Interviewer: The target is a bacterial DUF2218 domain-containing protein: MTLLAAHARVATPTPERYVTRLCKHFAHKVEVERDEGHGRIAFPFGTCTLDAEPDTLVMRVEGDDAEAVSRLEDVVTRHLHGFVPAGESLAVTWTAA

The starting binder is a nanobody, numbered sequentially along its chain: QVQLVESGGGLVQAGGSLRLSCAASGSDIDIDDAGWYRQAPGKQRELVAAIYGGGRTDYADSVKGRFTLSRDNAKNTVYLQMNSLKPEDTAVYYCNVFDYLEYWGQGTQVTVSS

Structure prediction before any mutation:
Amino acid sequence: MTLLAAHARVATPTPERYVTRLCKHFAHKVEVERDEGHGRIAFPFGTCTLDAEPDTLVMRVEGDDAEAVSRLEDVVTRHLHGFVPAGESLAVTWTAA
Amino acid sequence: QVQLVESGGGLVQAGGSLRLSCAASGSDIDIDDAGWYRQAPGKQRELVAAIYGGGRTDYADSVKGRFTLSRDNAKNTVYLQMNSLKPEDTAVYYCNVFDYLEYWGQGTQVTVSS
């Protein structure tokens, strides 16, 4: 069966910080694999991969159906938002893959 | 199983105060990410206040300076102190605890009369 996927490219001067913060947040809750500038978070309803590129955080999600992908997008976006300093925002736009 | 029990709603005069409580119980629940939403009749549910595991707090512009979100991790309880209440604050207030799993309370009515 084919998994559904989406990705977002988030402009930020600190993409590595967000990979680290998101991975550490989930590491005691779900299975997390982390390497330099890369993370993979295995949620019960799908997976999220995070890659730090120059001035860009790349987030990818994969799930079994549209509802799972929507949940992944929401979870990852909300938690990213929670690590952004007060008074700042990051633009997140998800694109189906 | 996670249960969210809301309390503290009711009828209050404009200018008054209410304190909403949302107690989380059940399995091992983490209230790192929690908040309050409200929905008035005929309107979409809107964020009132949220606190995130990363430390960020957000408030709707309409409640800034009047409402204060807090939590007591020892009691697994989230509070919303609502001061200087206005008729426009009339709504059903829903507690929300969110992480990768999301939970909602049943809602508590807040009615502000002039």
């Amino acid at each position: 069966m084919t998994l559904l996927a989406a990705h977002a490219r988030v402009a930020t001067p600190t993409p590595e910080r967000y990979v680290t913060r998101l991975c550490k947040h989930f590491a005691h809750k779900v299975e997390v694999e982390r390497d330099e500038g890369h993370g993979r978070i295995a949620f019960p309803f799908g997976t999220c991969t995070l890659d730090a590129e120059p001035d860009t955080l790349v987030m990818r999600v994969e799930g079994d159906d549209a509802e799972a992908v929507s949940r992944l997008e929401d979870v990852v976006t909300r938690h990213l938002h929670g690590f952004v300093p007060a008074g700042e925002s990051l633009a997140v736009t998800w694109t189906a893959a | 199983q996670v249960q969210l029990v809301e309390s503290g709603g009711g009828l209050v005069q404009a200018g008054g105060s209410l304190r909403l409580s949302c107690a989380a119980s059940g399995s091992d629940i983490d209230i790192d990410d929690a908040g309050w939403y409200r929905q008035a009749p005929g309107k979409q549910r809107e964020l009132v206040a949220a606190i995130y595991g990363g430390g960020r707090t957000d408030y709707a512009d309409s409640v800034k300076g009047r409402f204060t979100l807090s939590r007591d991790n020892a009691k697994n309880t989230v509070y919303l102190q609502m001061n200087s209440l206005k008729p426009e604050d009339t709504a059903v207030y829903y507690c929300n605890v969110f992480d990768y799993l999301e939970y909602w309370g049943q809602g508590t009515q807040v009615t502000v009369s002039s």

Designer: All structures and effects on binding here are computed, so they are plausible guesses rather than measurements.

Interviewer: What happens on mutating the binder's glycine 55 to glutamine, in CDR2?

Designer: The variant ranks worse than the starting design, which remains the reference, meaning the best design so far. Gly55 only grazes the target's Gly82, and with glutamine there is no reliable binding pose. The loop may need glycine's small size or backbone freedom.

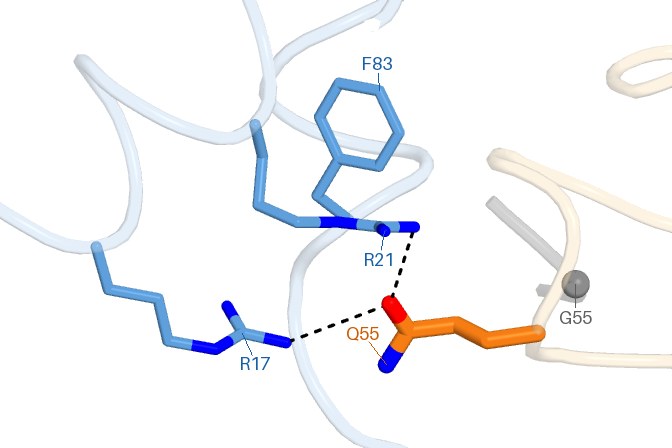
Glycine 55 to glutamine, with the old residue in gray, the new one in orange, and target Arg17, Arg21 and Phe83 in blue. The close-ups each come from a single predicted structure, whose polar contacts are dashed; only those that persist from model to model count as bonds in the text.

Interviewer: What about arginine 56 to leucine in CDR2, with tyrosine 100 to proline in CDR3?

Designer: The pair is computed to be unfavorable. Arg56 hydrogen-bonds to the target's His81 and the backbone of Val84 and Glu88, while Tyr100 lies against target Val30, Phe43, Pro44 and Phe45. A leucine side chain cannot make those bonds, and proline constrains a loop, so either could be responsible. The new pose is too uncertain to tell.

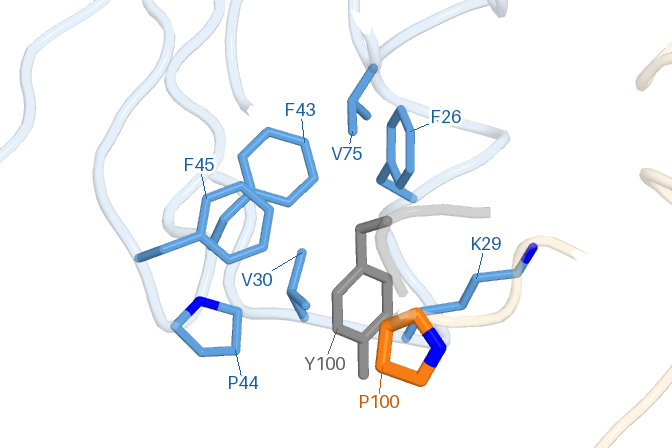
Tyrosine 100 to proline, laid onto the reference pose, near target Val30, Phe43, Pro44 and Phe45.

Interviewer: And phenylalanine 98 to leucine, in CDR3?

Designer: Predicted affinity is lower. Phe98 rests against the target's Arg78, and with leucine the binder cannot be placed with confidence. In this design, the flat ring may provide support that a smaller side chain cannot.

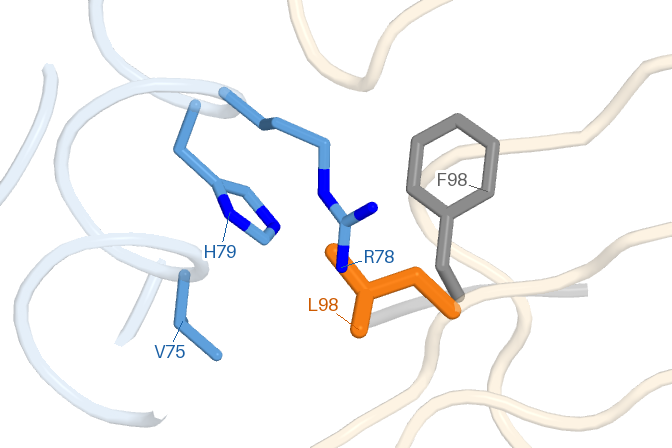
Phenylalanine 98 to leucine, beside target Val75, Arg78 and His79.

Interviewer: How does aspartate 33 to isoleucine in CDR1 fare, together with tyrosine 100 to leucine?

Designer: The modelled interface improves, and this variant becomes the reference. Asp33 hydrogen-bonds to the target's His79, whereas Ile33 packs against both His79 and Arg78. Leu100 keeps the tyrosine's contacts with target Phe43 and Pro44, but trades Val30 and Phe45 for Phe26 and Lys29.

Nearby, binder Asp32 gains a hydrogen bond to target His25, and binder Asp30 a backbone hydrogen bond to target Lys29, while binder Asp99 loses its bonds to target Arg78 and His79. Branched nonpolar side chains may seat these loops better, though neither mutation can be credited alone.

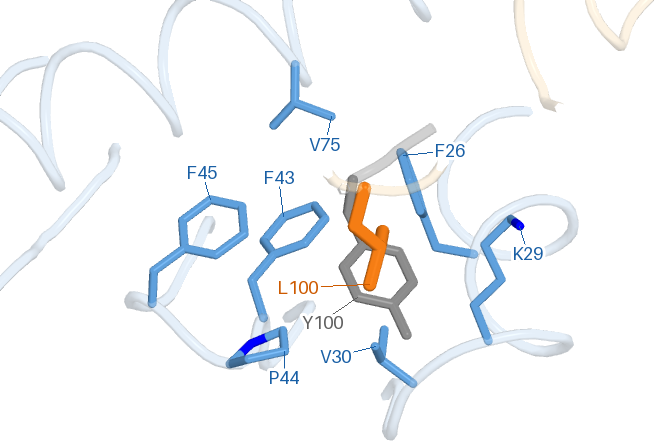
Tyrosine 100 to leucine, among target Phe26, Lys29, Phe43 and Pro44.

Interviewer: What comes of aspartate 32 to glutamate in CDR1, plus arginine 56 to tyrosine?

Designer: That ranks far worse, with no dependable pose. In the reference, Asp32 hydrogen-bonds to target His25 and His79 and forms a salt bridge with Lys29, an arrangement that a longer acid might overshoot. Tyrosine, meanwhile, is unlikely to reproduce Arg56's bonds to the target backbone at Val84, Pro85 and Glu88.

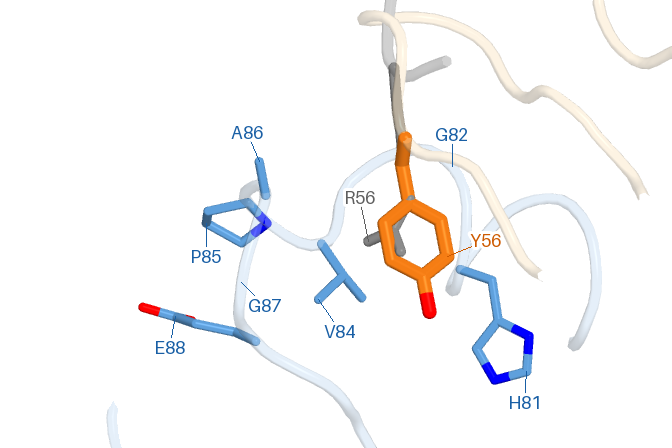
Arginine 56 to tyrosine, near target His81, Val84, Pro85 and Glu88.

Interviewer: And arginine 56 to serine, with asparagine 96 to aspartate in CDR3?

Designer: These are predicted to destabilize the complex greatly. Serine is probably too short to reach Arg56's partners. Asn96 hydrogen-bonds to the target's Arg78, so an acid there might seem attractive, but the variant has no trustworthy pose and the two effects cannot be separated.

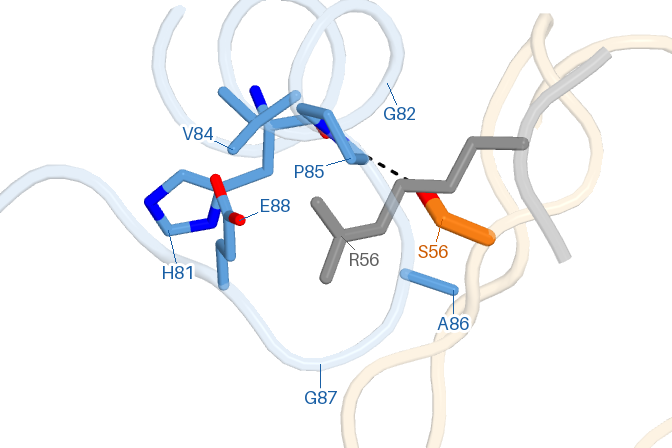
Arginine 56 to serine, beside the target stretch from His81 to Glu88.

Interviewer: What does phenylalanine 98 to leucine do on the current reference?

Designer: This time predicted affinity is higher, and Leu98 is carried forward. Phe98 contacts target Asp74, Val75 and Arg78, while leucine leaves Asp74 and picks up His79. The same mutation is unfavorable in the starting design, so its value depends on its surroundings. Ile33 and Leu100 may reshape the fit against this helix in a way that suits leucine.

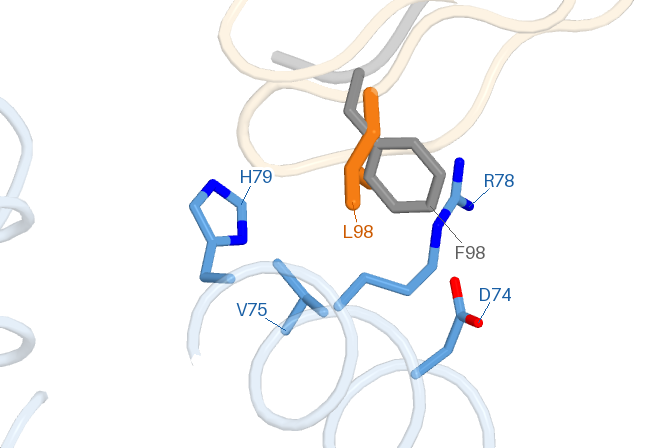
Phenylalanine 98 to leucine, with target Asp74, Val75, Arg78 and His79.

Interviewer: How about arginine 56 to lysine and leucine 100 to histidine?

Designer: The modelled interface deteriorates sharply. Lys56 bonds to the backbone of target His81 but lacks arginine's links to Val84, Pro85 and Glu88. His100 still touches target Phe26, Val30, Phe43 and Pro44, though no longer Lys29. Burying a polar ring in that greasy patch may be costly, and the lost hydrogen bonds could also contribute.

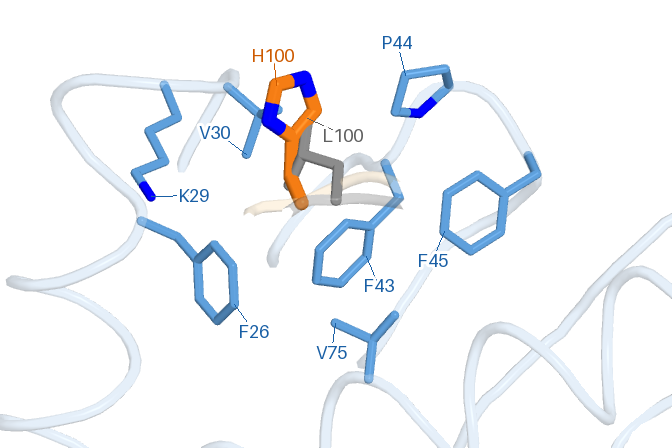
Leucine 100 to histidine, among target Phe26, Val30, Phe43 and Pro44.

Interviewer: What if aspartate 32 to glutamate comes with arginine 56 to asparagine?

Designer: The combination is computed to be strongly unfavorable, and its pose is unresolved. It again alters both Asp32, which ties together target His25, Lys29 and His79, and Arg56, which reaches the target loop beyond His81. Preserving charge at one site and polarity at the other seems insufficient, perhaps because length matters.

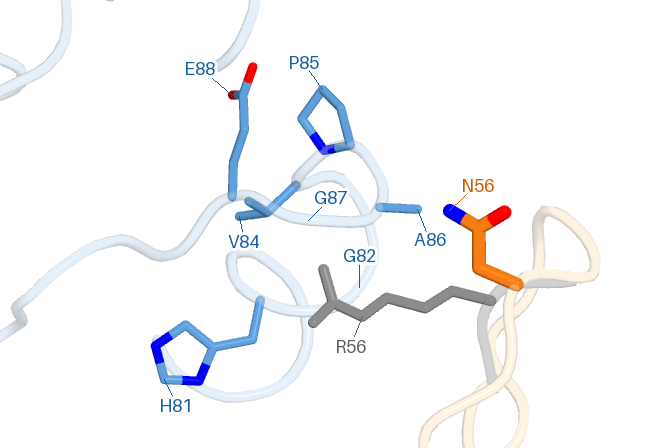
Arginine 56 to asparagine, near target His81, Val84, Pro85 and Glu88.

Interviewer: And isoleucine 33 to valine, with glutamate 102 to aspartate in CDR3?

Designer: This variant ranks worse. Ile33 sits against target Arg78 and His79, but the smaller valine only brushes Arg78. Asp102, like the glutamate, forms a salt bridge with target Arg78 while lying near the like-charged Asp74. Farther away, binder Asp58 loses its hydrogen bond to target His81, and binder Arg56 shifts to that residue's backbone. Thinner packing and these shifts are both plausible causes.

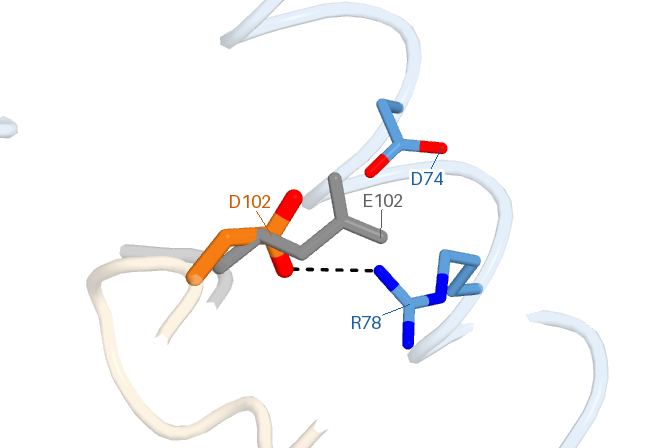
Glutamate 102 to aspartate, beside target Asp74 and Arg78.

Interviewer: What follows from glycine 53 to proline and glycine 54 to glutamate, both in CDR2?

Designer: They are predicted to stabilize the complex, and both enter the reference. Neither glycine has a consistent target contact. Now Pro53 leans on target His25, and Glu54 forms a salt bridge with target Arg21 while touching Phe83. Backbone hydrogen bonds also appear between binder Asp30 and target Lys29, and between binder Arg56 and target His81. The gain probably reflects a wider interface, perhaps with a stiffer loop.

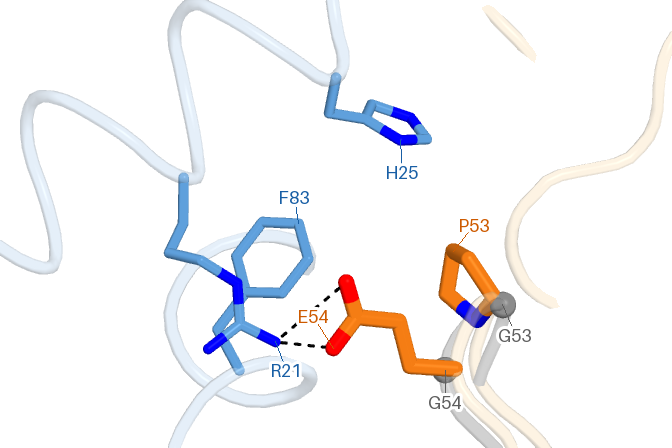
Glycine 53 to proline and glycine 54 to glutamate, with target Arg21, His25 and Phe83.

Interviewer: How does arginine 56 to lysine fare alongside leucine 101 to tyrosine, in CDR3?

Designer: Predicted affinity is about unchanged, so the reference stays. Lys56 retains the bonds to the target backbone at His81 and Val84, but gives up arginine's other contacts with His81. Tyr101 keeps leucine's contact with target Phe45 and adds Pro44 and Arg71. A loss and a gain may cancel, or both may be minor.

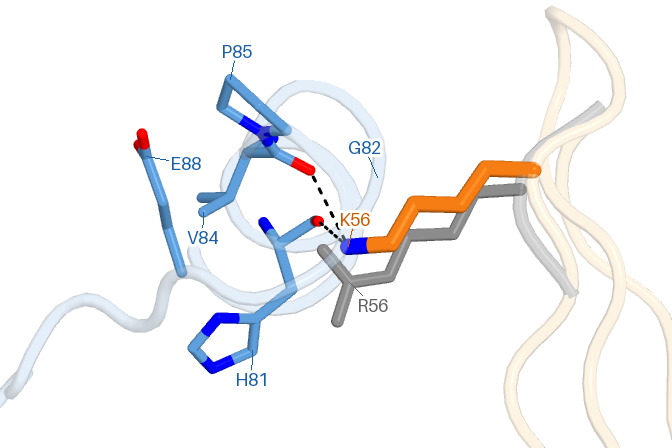
Arginine 56 to lysine, near target His81, Gly82 and Val84.

Interviewer: And arginine 56 to lysine with its neighbor, threonine 57 to isoleucine?

Designer: It ranks about level with the reference and is not adopted. Binder position 57 makes no lasting target contact either way, and Lys56 again holds the backbone of target His81 and Val84. Lysine therefore looks tolerable here. That casts suspicion on His100 in the earlier lysine variant, although CDR2 has changed since then.

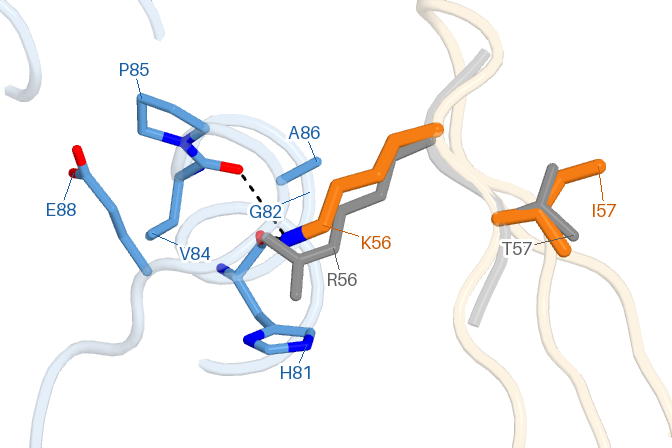
Arginine 56 to lysine and threonine 57 to isoleucine, with target His81, Gly82 and Val84.

Interviewer: What about tyrosine 52 to asparagine, in CDR2?

Designer: Predicted affinity is much lower. Tyr52 covers target His81 and Gly82. Asparagine stays against Gly82 and even bonds to its backbone, but leaves His81. Binder Arg56 also loses contacts with that histidine, and binder Ile33 comes away from target His79. The ring appears to support neighboring interactions in a way the new hydrogen bond cannot.

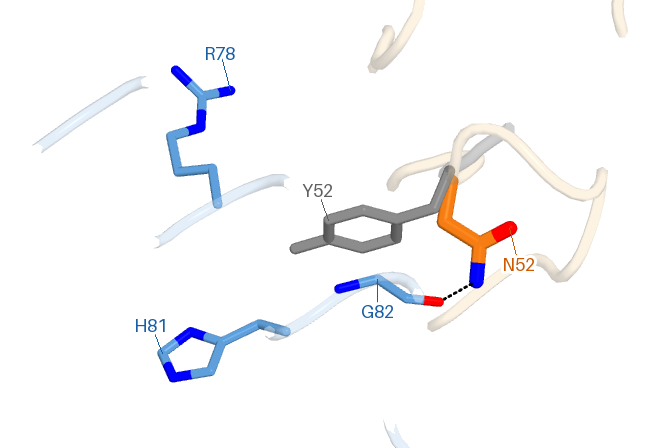
Tyrosine 52 to asparagine, beside target Arg78, His81 and Gly82.

Interviewer: What happens with leucine 98 to phenylalanine, plus glutamate 102 to aspartate?

Designer: The modelled interface deteriorates. Phe98 touches target Val75 and His79 but lacks leucine's contact with Arg78, and binder Leu100 slips off target Phe26. Asp102 preserves the salt bridge to target Arg78. The bulkier ring may disturb CDR3 packing, but both variants containing Asp102 rank worse, so the shorter acid may share the blame.

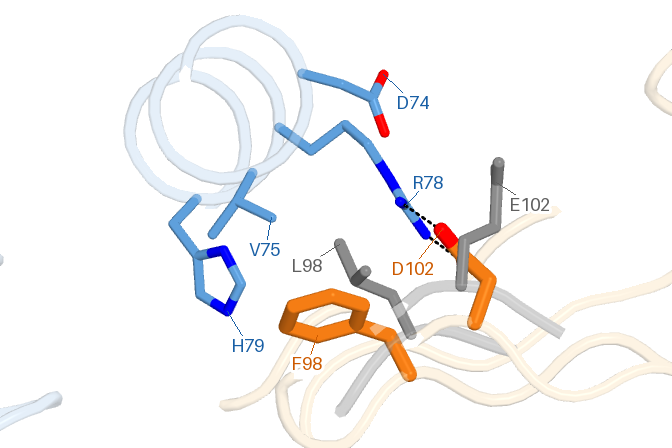
Leucine 98 to phenylalanine and glutamate 102 to aspartate, with target Asp74, Val75, Arg78 and His79.

Interviewer: And isoleucine 33 to methionine, with aspartate 58 to asparagine in CDR2?

Designer: Together they are computed to be highly unfavorable. Met33 meets the same target residues as isoleucine, Arg78 and His79, yet the adjacent binder Asp32 loses its hydrogen bonds to target His25 and His79. The backbone bond between binder Asp30 and target Lys29 goes too, and Asn58 drops the aspartate's bond to target His81. Either a displaced CDR1 or a looser hold on His81 could explain this.

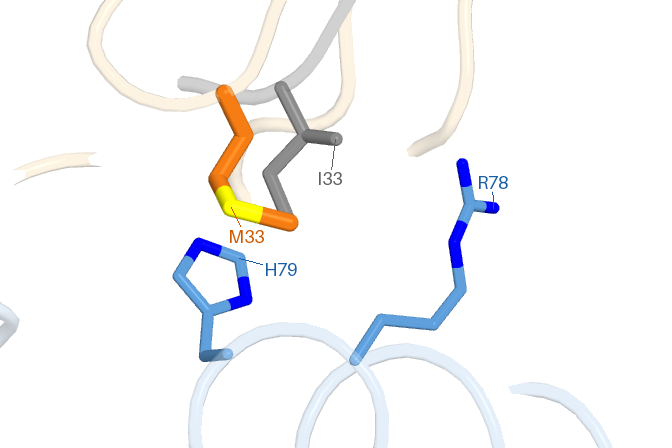
Isoleucine 33 to methionine, beside target Arg78 and His79.

Interviewer: How do glutamate 54 to tryptophan and aspartate 58 to tyrosine turn out?

Designer: The variant ranks far worse. Trp54 lies against target Gly82 and Phe83 and bonds to the Gly82 backbone, but the salt bridge with Arg21 is gone. Tyr58 finds no steady partner in place of target His81. Binder Tyr52 and Arg56 also lose contacts with that histidine, and binder Pro53 leaves target His25. The added bulk apparently cannot replace the acids' polar interactions.

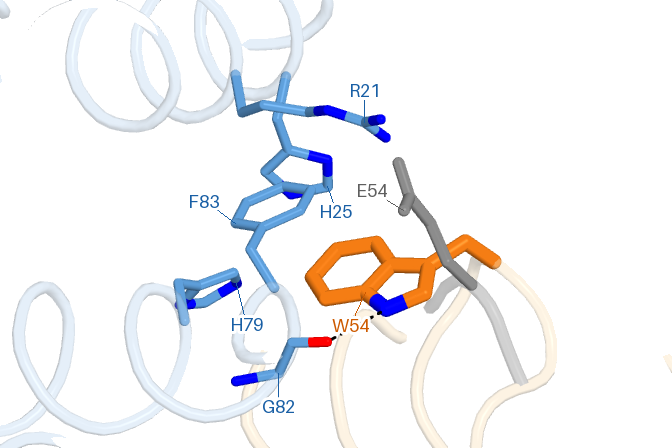
Glutamate 54 to tryptophan, near target Arg21, His25, Gly82 and Phe83.

Interviewer: What about aspartate 30 to glutamate in CDR1, with leucine 100 to alanine?

Designer: This is predicted to destabilize the complex severely. Glu30 keeps the salt bridge to target Lys29 but not the backbone hydrogen bond. Leu100 nestles among target Phe26, Lys29, Val30, Phe43 and Pro44, whereas alanine merely skims Phe45 and Val75. Leaving that hydrophobic patch unfilled is a likely cost, though it is not isolated here.

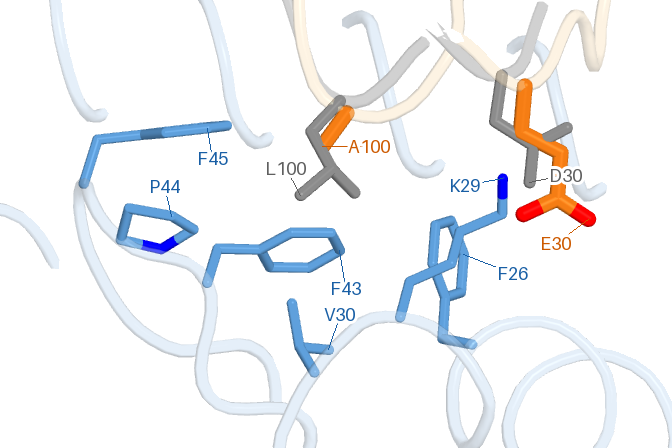
Leucine 100 to alanine and aspartate 30 to glutamate, with target Phe26, Lys29, Phe43 and Phe45.

Interviewer: And tyrosine 52 to isoleucine?

Designer: The modelled interface deteriorates greatly. Ile52 retains contact with target Gly82 but not His81, and binder Arg56 and Asp58 both lose hydrogen bonding to that histidine. Since a polar and a nonpolar replacement fare similarly, the position seems to need tyrosine's shape and reach.

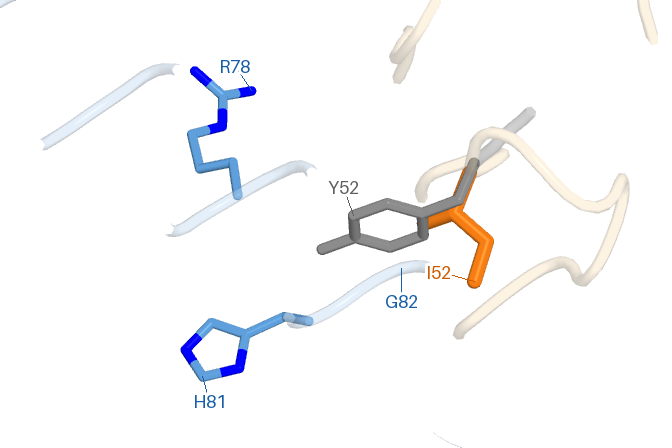
Tyrosine 52 to isoleucine, beside target Arg78, His81 and Gly82.

Interviewer: Which design comes out best overall?

Designer: It combines aspartate 33 to isoleucine, glycine 53 to proline, glycine 54 to glutamate, phenylalanine 98 to leucine and tyrosine 100 to leucine. It ranks far better than the start, and its interface is predicted with confidence.

Its sequence is: QVQLVESGGGLVQAGGSLRLSCAASGSDIDIDIAGWYRQAPGKQRELVAAIYPEGRTDYADSVKGRFTLSRDNAKNTVYLQMNSLKPEDTAVYYCNVLDLLEYWGQGTQVTVSS

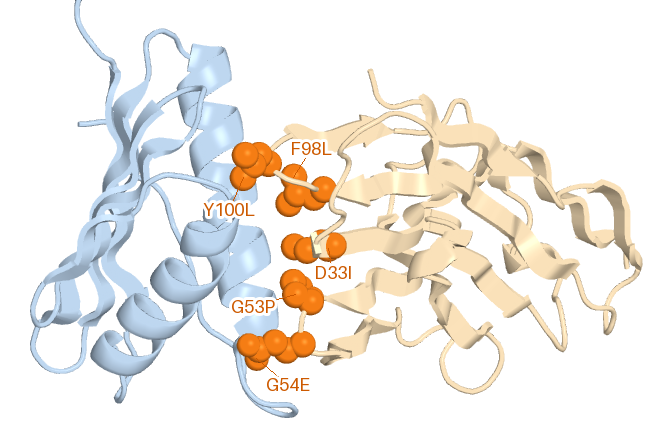
The whole final complex, with the target in pale blue, the binder in pale orange and the side chains that differ from the start as orange spheres.

Interviewer: So what does this target want from a binder?

Designer: The predictions favor branched, medium-sized nonpolar side chains at binder positions 33, 98 and 100. Ile33 and Leu98 cover the target helix around Arg78 and His79, although Leu98 helps only with Ile33 and Leu100 in place. Leu100 fills the patch around target Phe26 and Phe43.

They also favor acids facing the target's basic residues: Asp30 and Asp32 at Lys29, Glu54 at Arg21, and Glu102 at Arg78. In the binder's CDR2, Pro53 adds packing against target His25, while target His81 is held by the ring of Tyr52, the acid of Asp58 and a long, positive side chain at position 56. That can be arginine or, in the final loop, apparently lysine.

The clearest thing to avoid is replacing Tyr52 with a smaller, nonaromatic residue, and glutamine in place of Gly55 is also disfavored. With less certainty, because the mutations come in pairs, the predictions argue against alanine, proline or histidine at binder position 100, short or uncharged residues at 56, and changes to Asp32, Ile33, Asp58 or Glu102, even ones that look conservative.